# Varying an antibody Fv against glutaredoxin

Our target was a bacterial glutaredoxin: MAKVLTYTVDYCPYCKKAKALLRDKGVDFEDIDITANEDEMREKLSGITGGRTTVPQIFINGVHVGGYTDLKALNDSGKLDEMLAQ

We started from this Fv, numbered sequentially along each chain: VH: EVQLVQSGAEVKKPGSSVKVSCKASGGSFRRNGLSWVRQAPGQGLEWMGVISIKYGYTDYAQKFQGRVTITADESTSTAYMELSSLRSEDTAVYYCARGSRTGGPNALAYWGQGTLVTVSS VL: NFMLTQPHSVSESPGKTVTISCTRSSGSFGYAHAQWYQQRPGSAPTTVIYRNSNRPSGVPDRFSGSIDSSSNSASLTISGLKTEDEADYYCQSALESSFYAVFGGGTKLTVL

A model of the two together, with the target as the first chain:
């Protein structure tokens, strides 16, 4: 069962889209809401993503997938289902 | 403490437009979403739309799509709702409302006092 | 999008308990939370419940909120009814994928 982790803020429309996509796939994911300490956490995101400070950021089994558009592309190609099966 | 102060009542003719302002004080204007909700006399609350300043998006209820524009000016901490092609059924009290950090943008924790817009010939 | 359906009116005696229902036509309150607002005549609404079951500071603990996934409904429960609770009550929620929101039609609570 894949471990899925999201970094989001509550005012981000793409964050809502990413979480909705994961829910539609039946994925149980951990959401790290960074709204309360956003400036500090965006800097930490840069460190763990190799330079991205945007939200959402998605990790599957410790592998950085990217943001919503990256997640959607994986889903549309069928690759997301393969990643989630591992 | 968050306060939302709206512009005063307006009387408008059918076919014209109205622009209602909502000045916010306290809290982070940029981070929070700001919504507009109206209430016709004797009727229920009707959601019109929302703006998220930090994330640069707006969303509008389908009923008002094409007639409503919600904007914001960060330098004055003021949001605006403009409704065009006014009809008599647009007579209502227009409220601005804002989320909070703990409740998020849809939990409208803070409400303006309301602005009566009367549309009559 | 979706609809929220509330009873048009409810009534109950002081000291008693009333429950106001809010049924969601599609989507889930588990992911797109219910809010409840109180409105007295001539006044702006005030929040009494947010995110299904949380009370803002200053709202008495006799106000409570819950959801029921099997009926896809939210409920506002007011115990120990007082005459000042007489008001209109609105539920509200959003789409799961956006901030697009919908209000219920409102419920007039009469305290006899």

Every structure and binding outcome here was predicted by computation, and none was measured.

## 1. Heavy Y55->I

In terms of predicted binding, heavy Y55->I was a step backward from the starting design, our current lead. It replaced an aromatic ring in CDR-H2 with a branched aliphatic group. Neither design could be placed reliably on the target, so contacts offered no explanation.

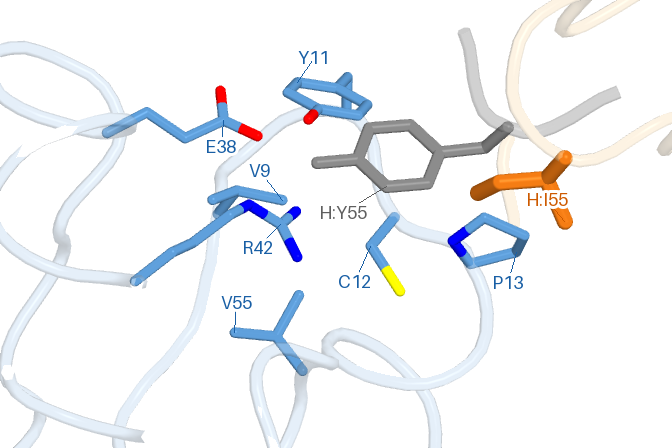
Heavy Y55->I, with the old side chain gray, the new one orange, and target residues including Y11, C12 and P13 blue. Each close-up shows one of several predicted models, with close polar atoms joined by dashes; a bond that most other predictions lack is treated as absent in the text.

## 2. Heavy G33->Y

Heavy G33->Y was flagged in the predictions as probably looser than the current lead. A bulky ring in place of glycine may have crowded or stiffened CDR-H1, but with both poses uncertain, that remained a guess.

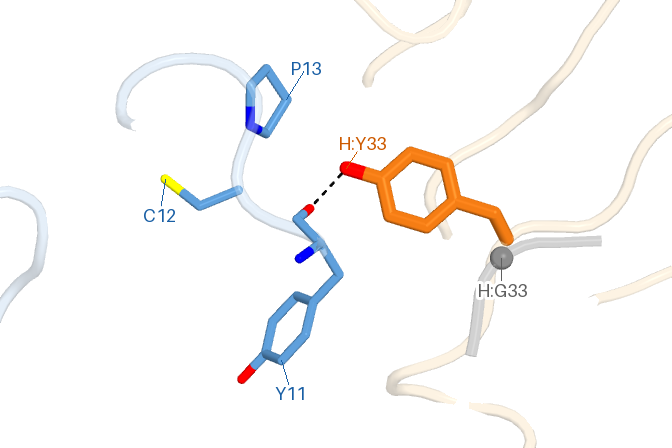
Heavy G33->Y with target Y11, C12 and P13.

## 3. Light F99->L

In the model, light F99->L rendered the binder less sticky toward the target. This CDR-L3 position stayed hydrophobic but lost its ring, and again we had no dependable pose to interpret.

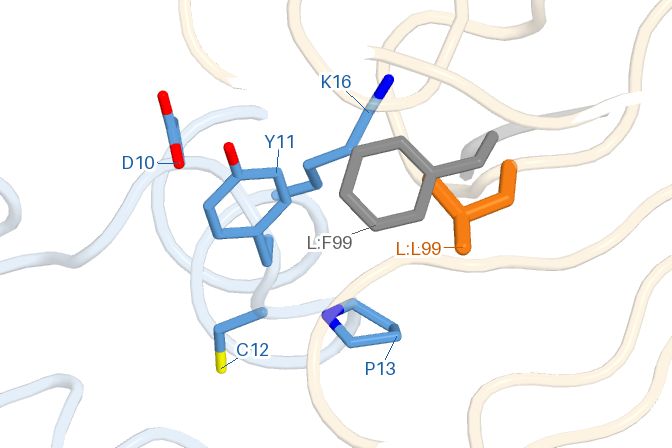
Light F99->L with target D10, Y11, C12, P13 and K16.

## 4. Light F99->E

Light F99->E was a predicted loss for binding. The pose remained unsettled, but since neither leucine nor a charged glutamate matched phenylalanine, the ring itself probably mattered.

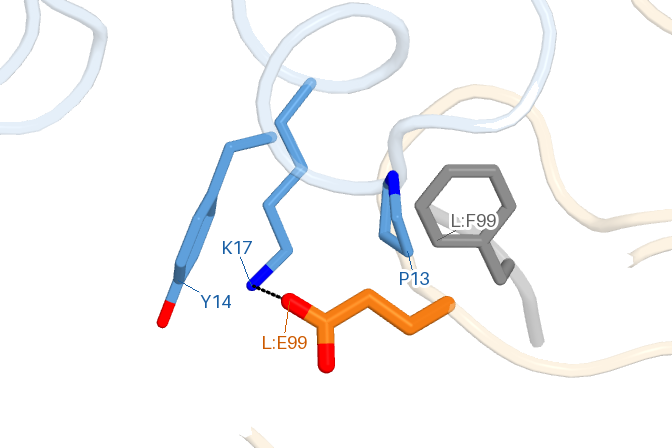
Light F99->E with target P13, Y14 and K17, the old binder laid onto the new pose.

## 5. Heavy Y55->K

Under heavy Y55->K, the computed affinity moved downward. A flexible, positive side chain thus fell short of tyrosine, as isoleucine had, though we still lacked trustworthy contacts to say why.

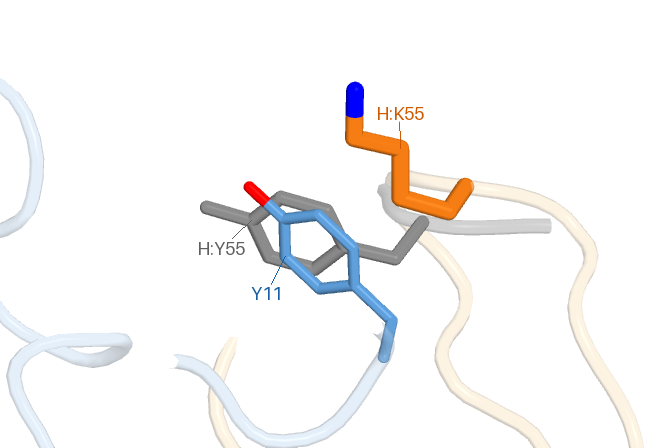
Heavy Y55->K with target Y11, the old binder laid onto the new pose.

## 6. Light E96->P

For modelled binding, light E96->P was a step back from the current lead. Proline removed a negative charge and restricted the CDR-L3 backbone, and the uncertain structures could not separate those effects.

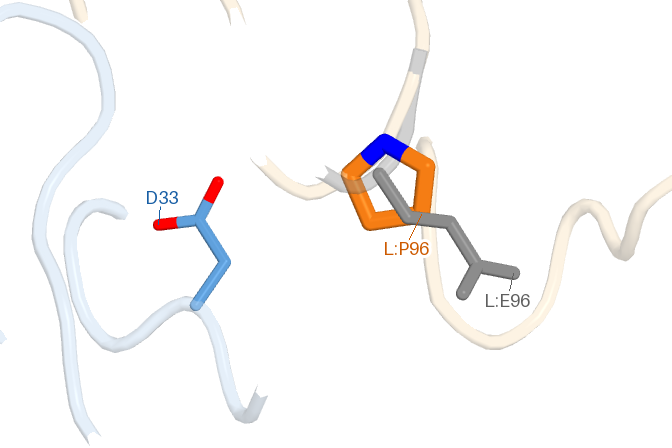
Light E96->P with target D33, the old binder superimposed on the new pose.

## 7. Light S97->G

The prediction for light S97->G was a probably looser grip. Glycine removed a hydroxyl and may have made CDR-L3 floppier, although no reliable pose backed that up. The starting design remained the current lead.

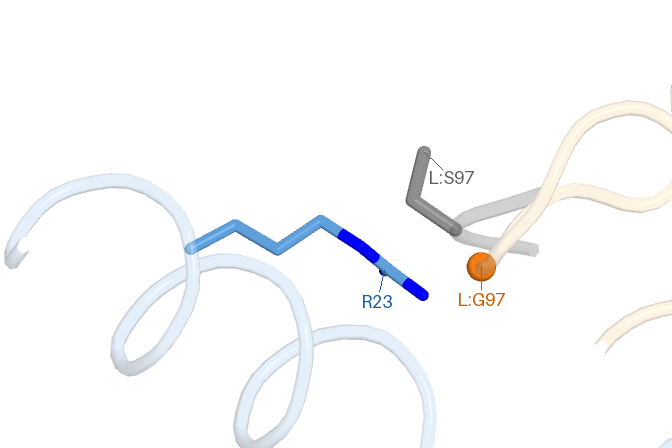
Light S97->G with target R23, the old binder superimposed on the new pose.

## 8. Heavy S52->V

Heavy S52->V made the binder far stickier in the model, and this mutant became the current lead. We now had a credible pose, in which the CDR-H2 valine just grazed target Y11. A nonpolar group plausibly suited that ring better than serine's hydroxyl, but so faint a contact hardly explained so large a gain.

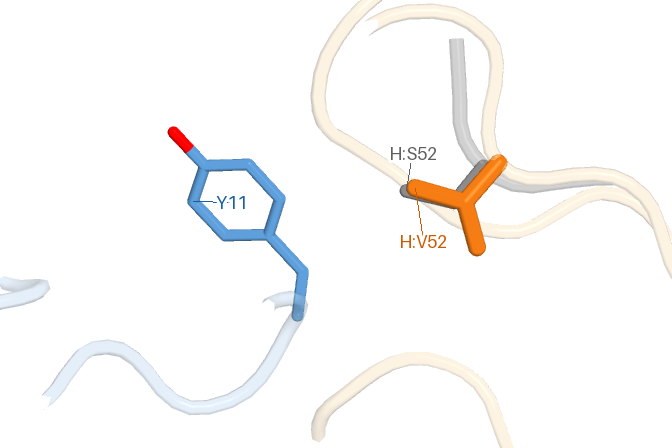
Heavy S52->V with target Y11.

## 9. Heavy V52->L

Heavy V52->L was a large loss for predicted binding, so we kept valine. Leucine actually rested against target Y11, which valine had only brushed. Its longer reach or different branching may have strained the surrounding fit, a reminder that closer contact need not help.

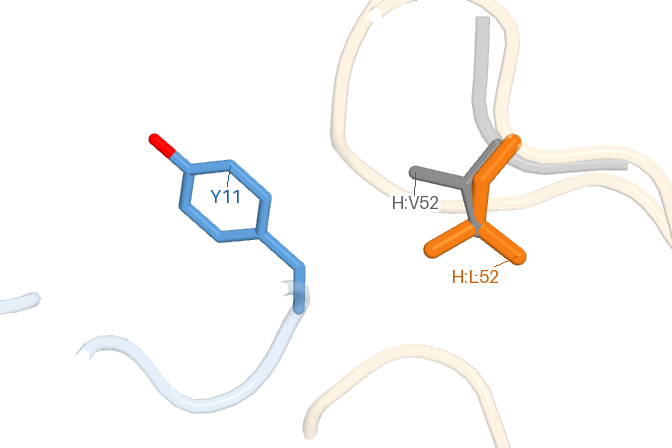
Heavy V52->L with target Y11.

## 10. Heavy V52->I

Under heavy V52->I, the expected affinity hardly moved, and valine stayed. Isoleucine likewise skimmed target Y11, while a new salt bridge between light R51 and target D10 brought no net benefit. Valine and isoleucine both branch next to the backbone, perhaps the shape this position preferred.

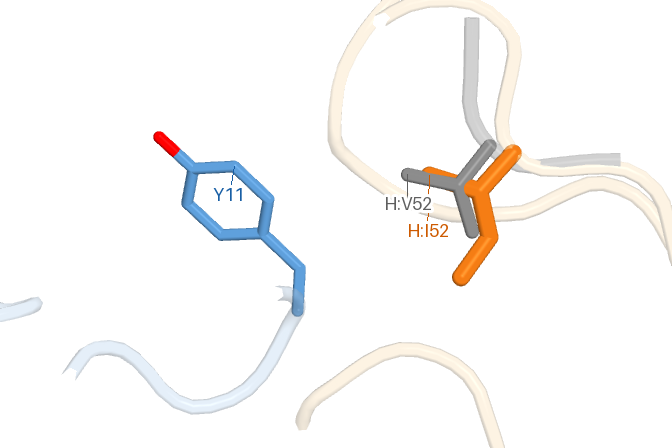
Heavy V52->I with target Y11.

## 11. Light Y31->Q

In terms of computed binding, light Y31->Q fell behind the current lead. The CDR-L1 tyrosine had lain against target R23; glutamine kept that contact and added a hydrogen bond. A broad ring against arginine may have been worth more than a bond that water could also supply.

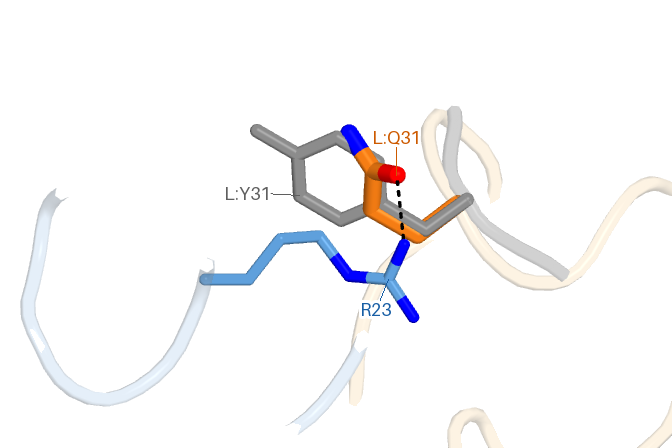
Light Y31->Q with target R23.

## 12. Heavy Y55->V

Heavy Y55->V was flagged as probably indistinguishable from the current lead in predicted binding, and was not kept. Tyrosine had covered target Y11, C12 and P13, whereas valine let go of C12. Meanwhile, heavy K54 no longer sat close to the similarly positive target R42, so reduced repulsion may have offset the lost packing.

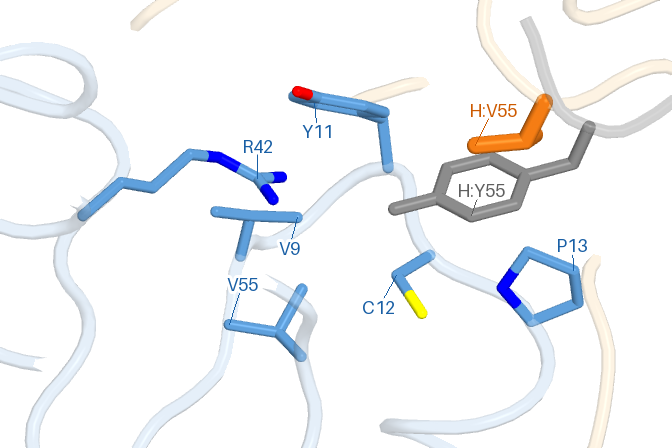
Heavy Y55->V with target residues including Y11, C12, P13 and R42.

## 13. Light S97->D

Light S97->D left the modelled binder far less sticky. Serine had lightly touched target P13, K16, K17 and A20, but the mutant could no longer be positioned reliably. Nearby lysines might have welcomed an acid, so charge did not explain this. With glycine also disfavored, serine's particular size and backbone preferences may have mattered.

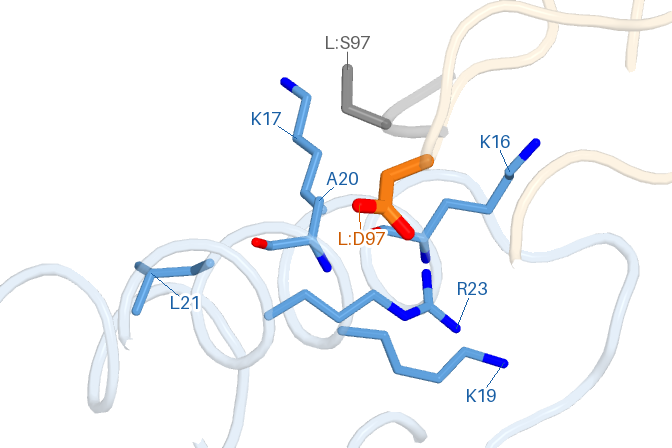
Light S97->D laid onto the earlier design's pose, with target residues including K16, K17 and A20.

## 14. Light A94->E

Light A94->E was a predicted gain for binding and joined heavy V52 in the current lead. Alanine in CDR-L3 had scarcely reached target K16, whereas the longer, negative glutamate formed a salt bridge with it, the likely source of the gain. Heavy V52 also settled against target Y11.

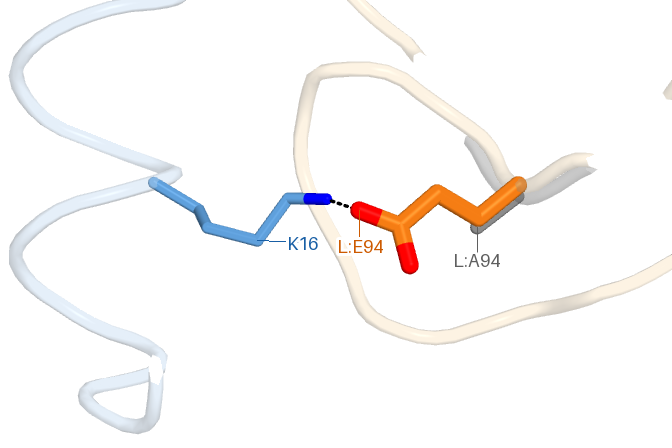
Light A94->E with target K16.

## 15. Heavy Y55->V

Under heavy Y55->V, now alongside light E94, the computed affinity again stayed about level. As before, packing with target C12 disappeared along with the close approach of heavy K54 to target R42, suggesting the same trade-off. Tyrosine stayed.

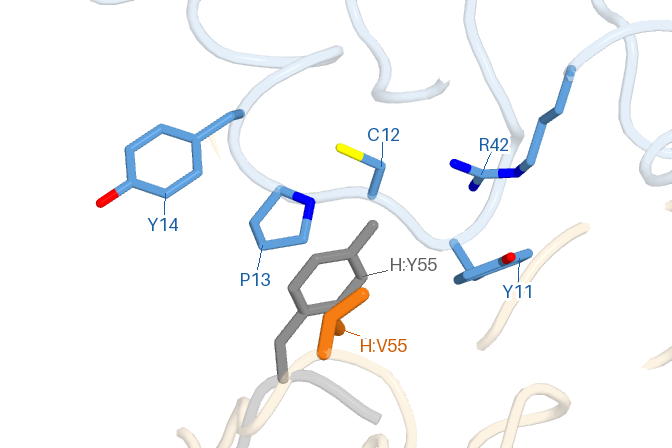
Heavy Y55->V with target Y11, C12, P13, Y14 and R42.

## 16. Heavy K54->I

In terms of predicted binding, heavy K54->I improved on the current lead and was carried forward. Lysine had held a positive charge near target R42; isoleucine instead nestled against target Y11. Both relief from repulsion and added hydrophobic contact could have helped, and this mutant did not separate them.

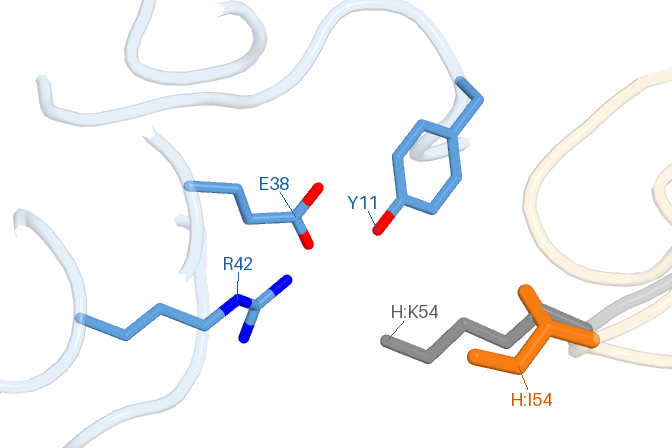
Heavy K54->I with target Y11, E38 and R42.

## 17. Heavy Y57->F

Heavy Y57->F came out of the modelling as probably looser than the current lead, so tyrosine remained. Both rings leaned on target P13 from CDR-H2. The hydroxyl apparently contributed something that the contacts did not reveal.

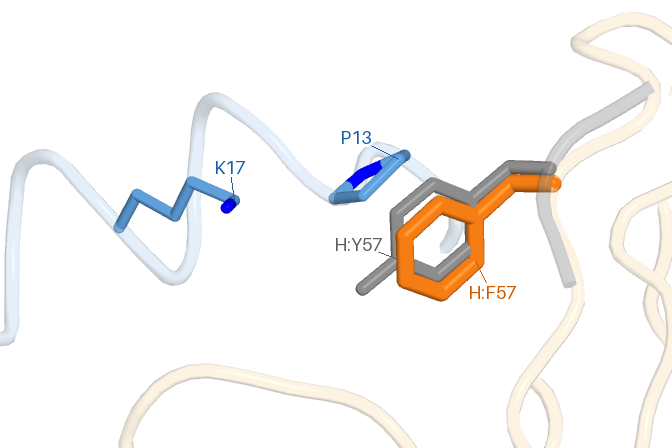
Heavy Y57->F with target P13 and K17.

## 18. Light E94->S

Light E94->S was predicted to make the binder less sticky, and we retained glutamate. The salt bridge to target K16 became a hydrogen bond. Elsewhere, heavy R31 lost its packing against target E38 and its salt bridge to target D39, and heavy V52 eased off target Y11. With alanine and serine both trailing glutamate, the charge pair probably mattered, perhaps by steadying the wider interface.

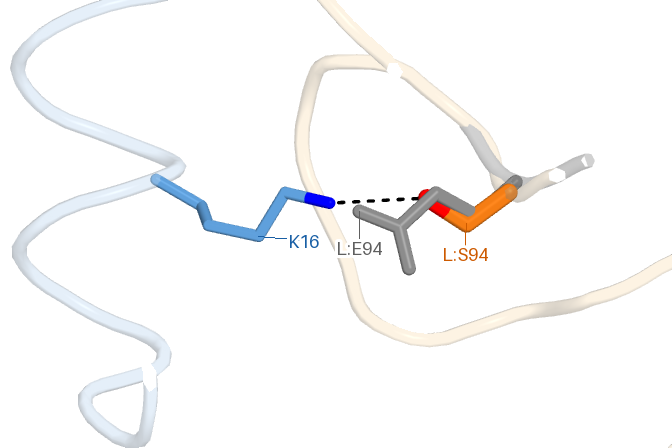
Light E94->S with target K16.

## What this target wanted from a binder

The best design carried heavy S52->V, heavy K54->I and light A94->E, and its predicted binding was far better than the start's, with a confidently modelled interface.

Its sequence was: VH: EVQLVQSGAEVKKPGSSVKVSCKASGGSFRRNGLSWVRQAPGQGLEWMGVIVIIYGYTDYAQKFQGRVTITADESTSTAYMELSSLRSEDTAVYYCARGSRTGGPNALAYWGQGTLVTVSS VL: NFMLTQPHSVSESPGKTVTISCTRSSGSFGYAHAQWYQQRPGSAPTTVIYRNSNRPSGVPDRFSGSIDSSSNSASLTISGLKTEDEADYYCQSELESSFYAVFGGGTKLTVL

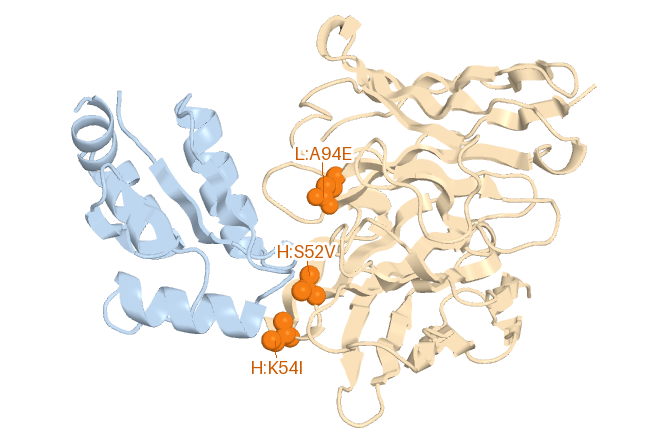
The whole final complex, with the target pale blue, the binder pale orange, and side chains that differ from the start as orange spheres.

So what did the predictions favor? First, they favored a nonpolar and aromatic cover over target Y11 through Y14. Around target Y11, that meant valine or isoleucine at heavy 52 and isoleucine at heavy 54, accompanied by heavy P105. Heavy Y55 spanned the whole stretch, although valine did about as well there in the backgrounds tried. Heavy 57 preferred tyrosine against target P13, and light 99 preferred phenylalanine, which ended up against target Y11, C12, P13 and K16.

Second, they favored complementary charges beside that patch. Light E94 paired with target K16, and heavy R31, which was never varied, paired with target E38 and D39. Backbone hydrogen bonds tied light L95 and S98 to target K16, and light S97 to target K17, while light Y31 offered target R23 an aromatic surface.

Finally, the predictions argued against a positive charge near target R42, serine or leucine at heavy 52, and glutamine at light 31. They also disfavored glycine or aspartate at light 97 and, in the poorly posed starting design, proline at light 96 and isoleucine or lysine at heavy 55. An extra contact or a nearby opposite charge was no guarantee of better predicted binding; the side chain apparently had to suit its position as well.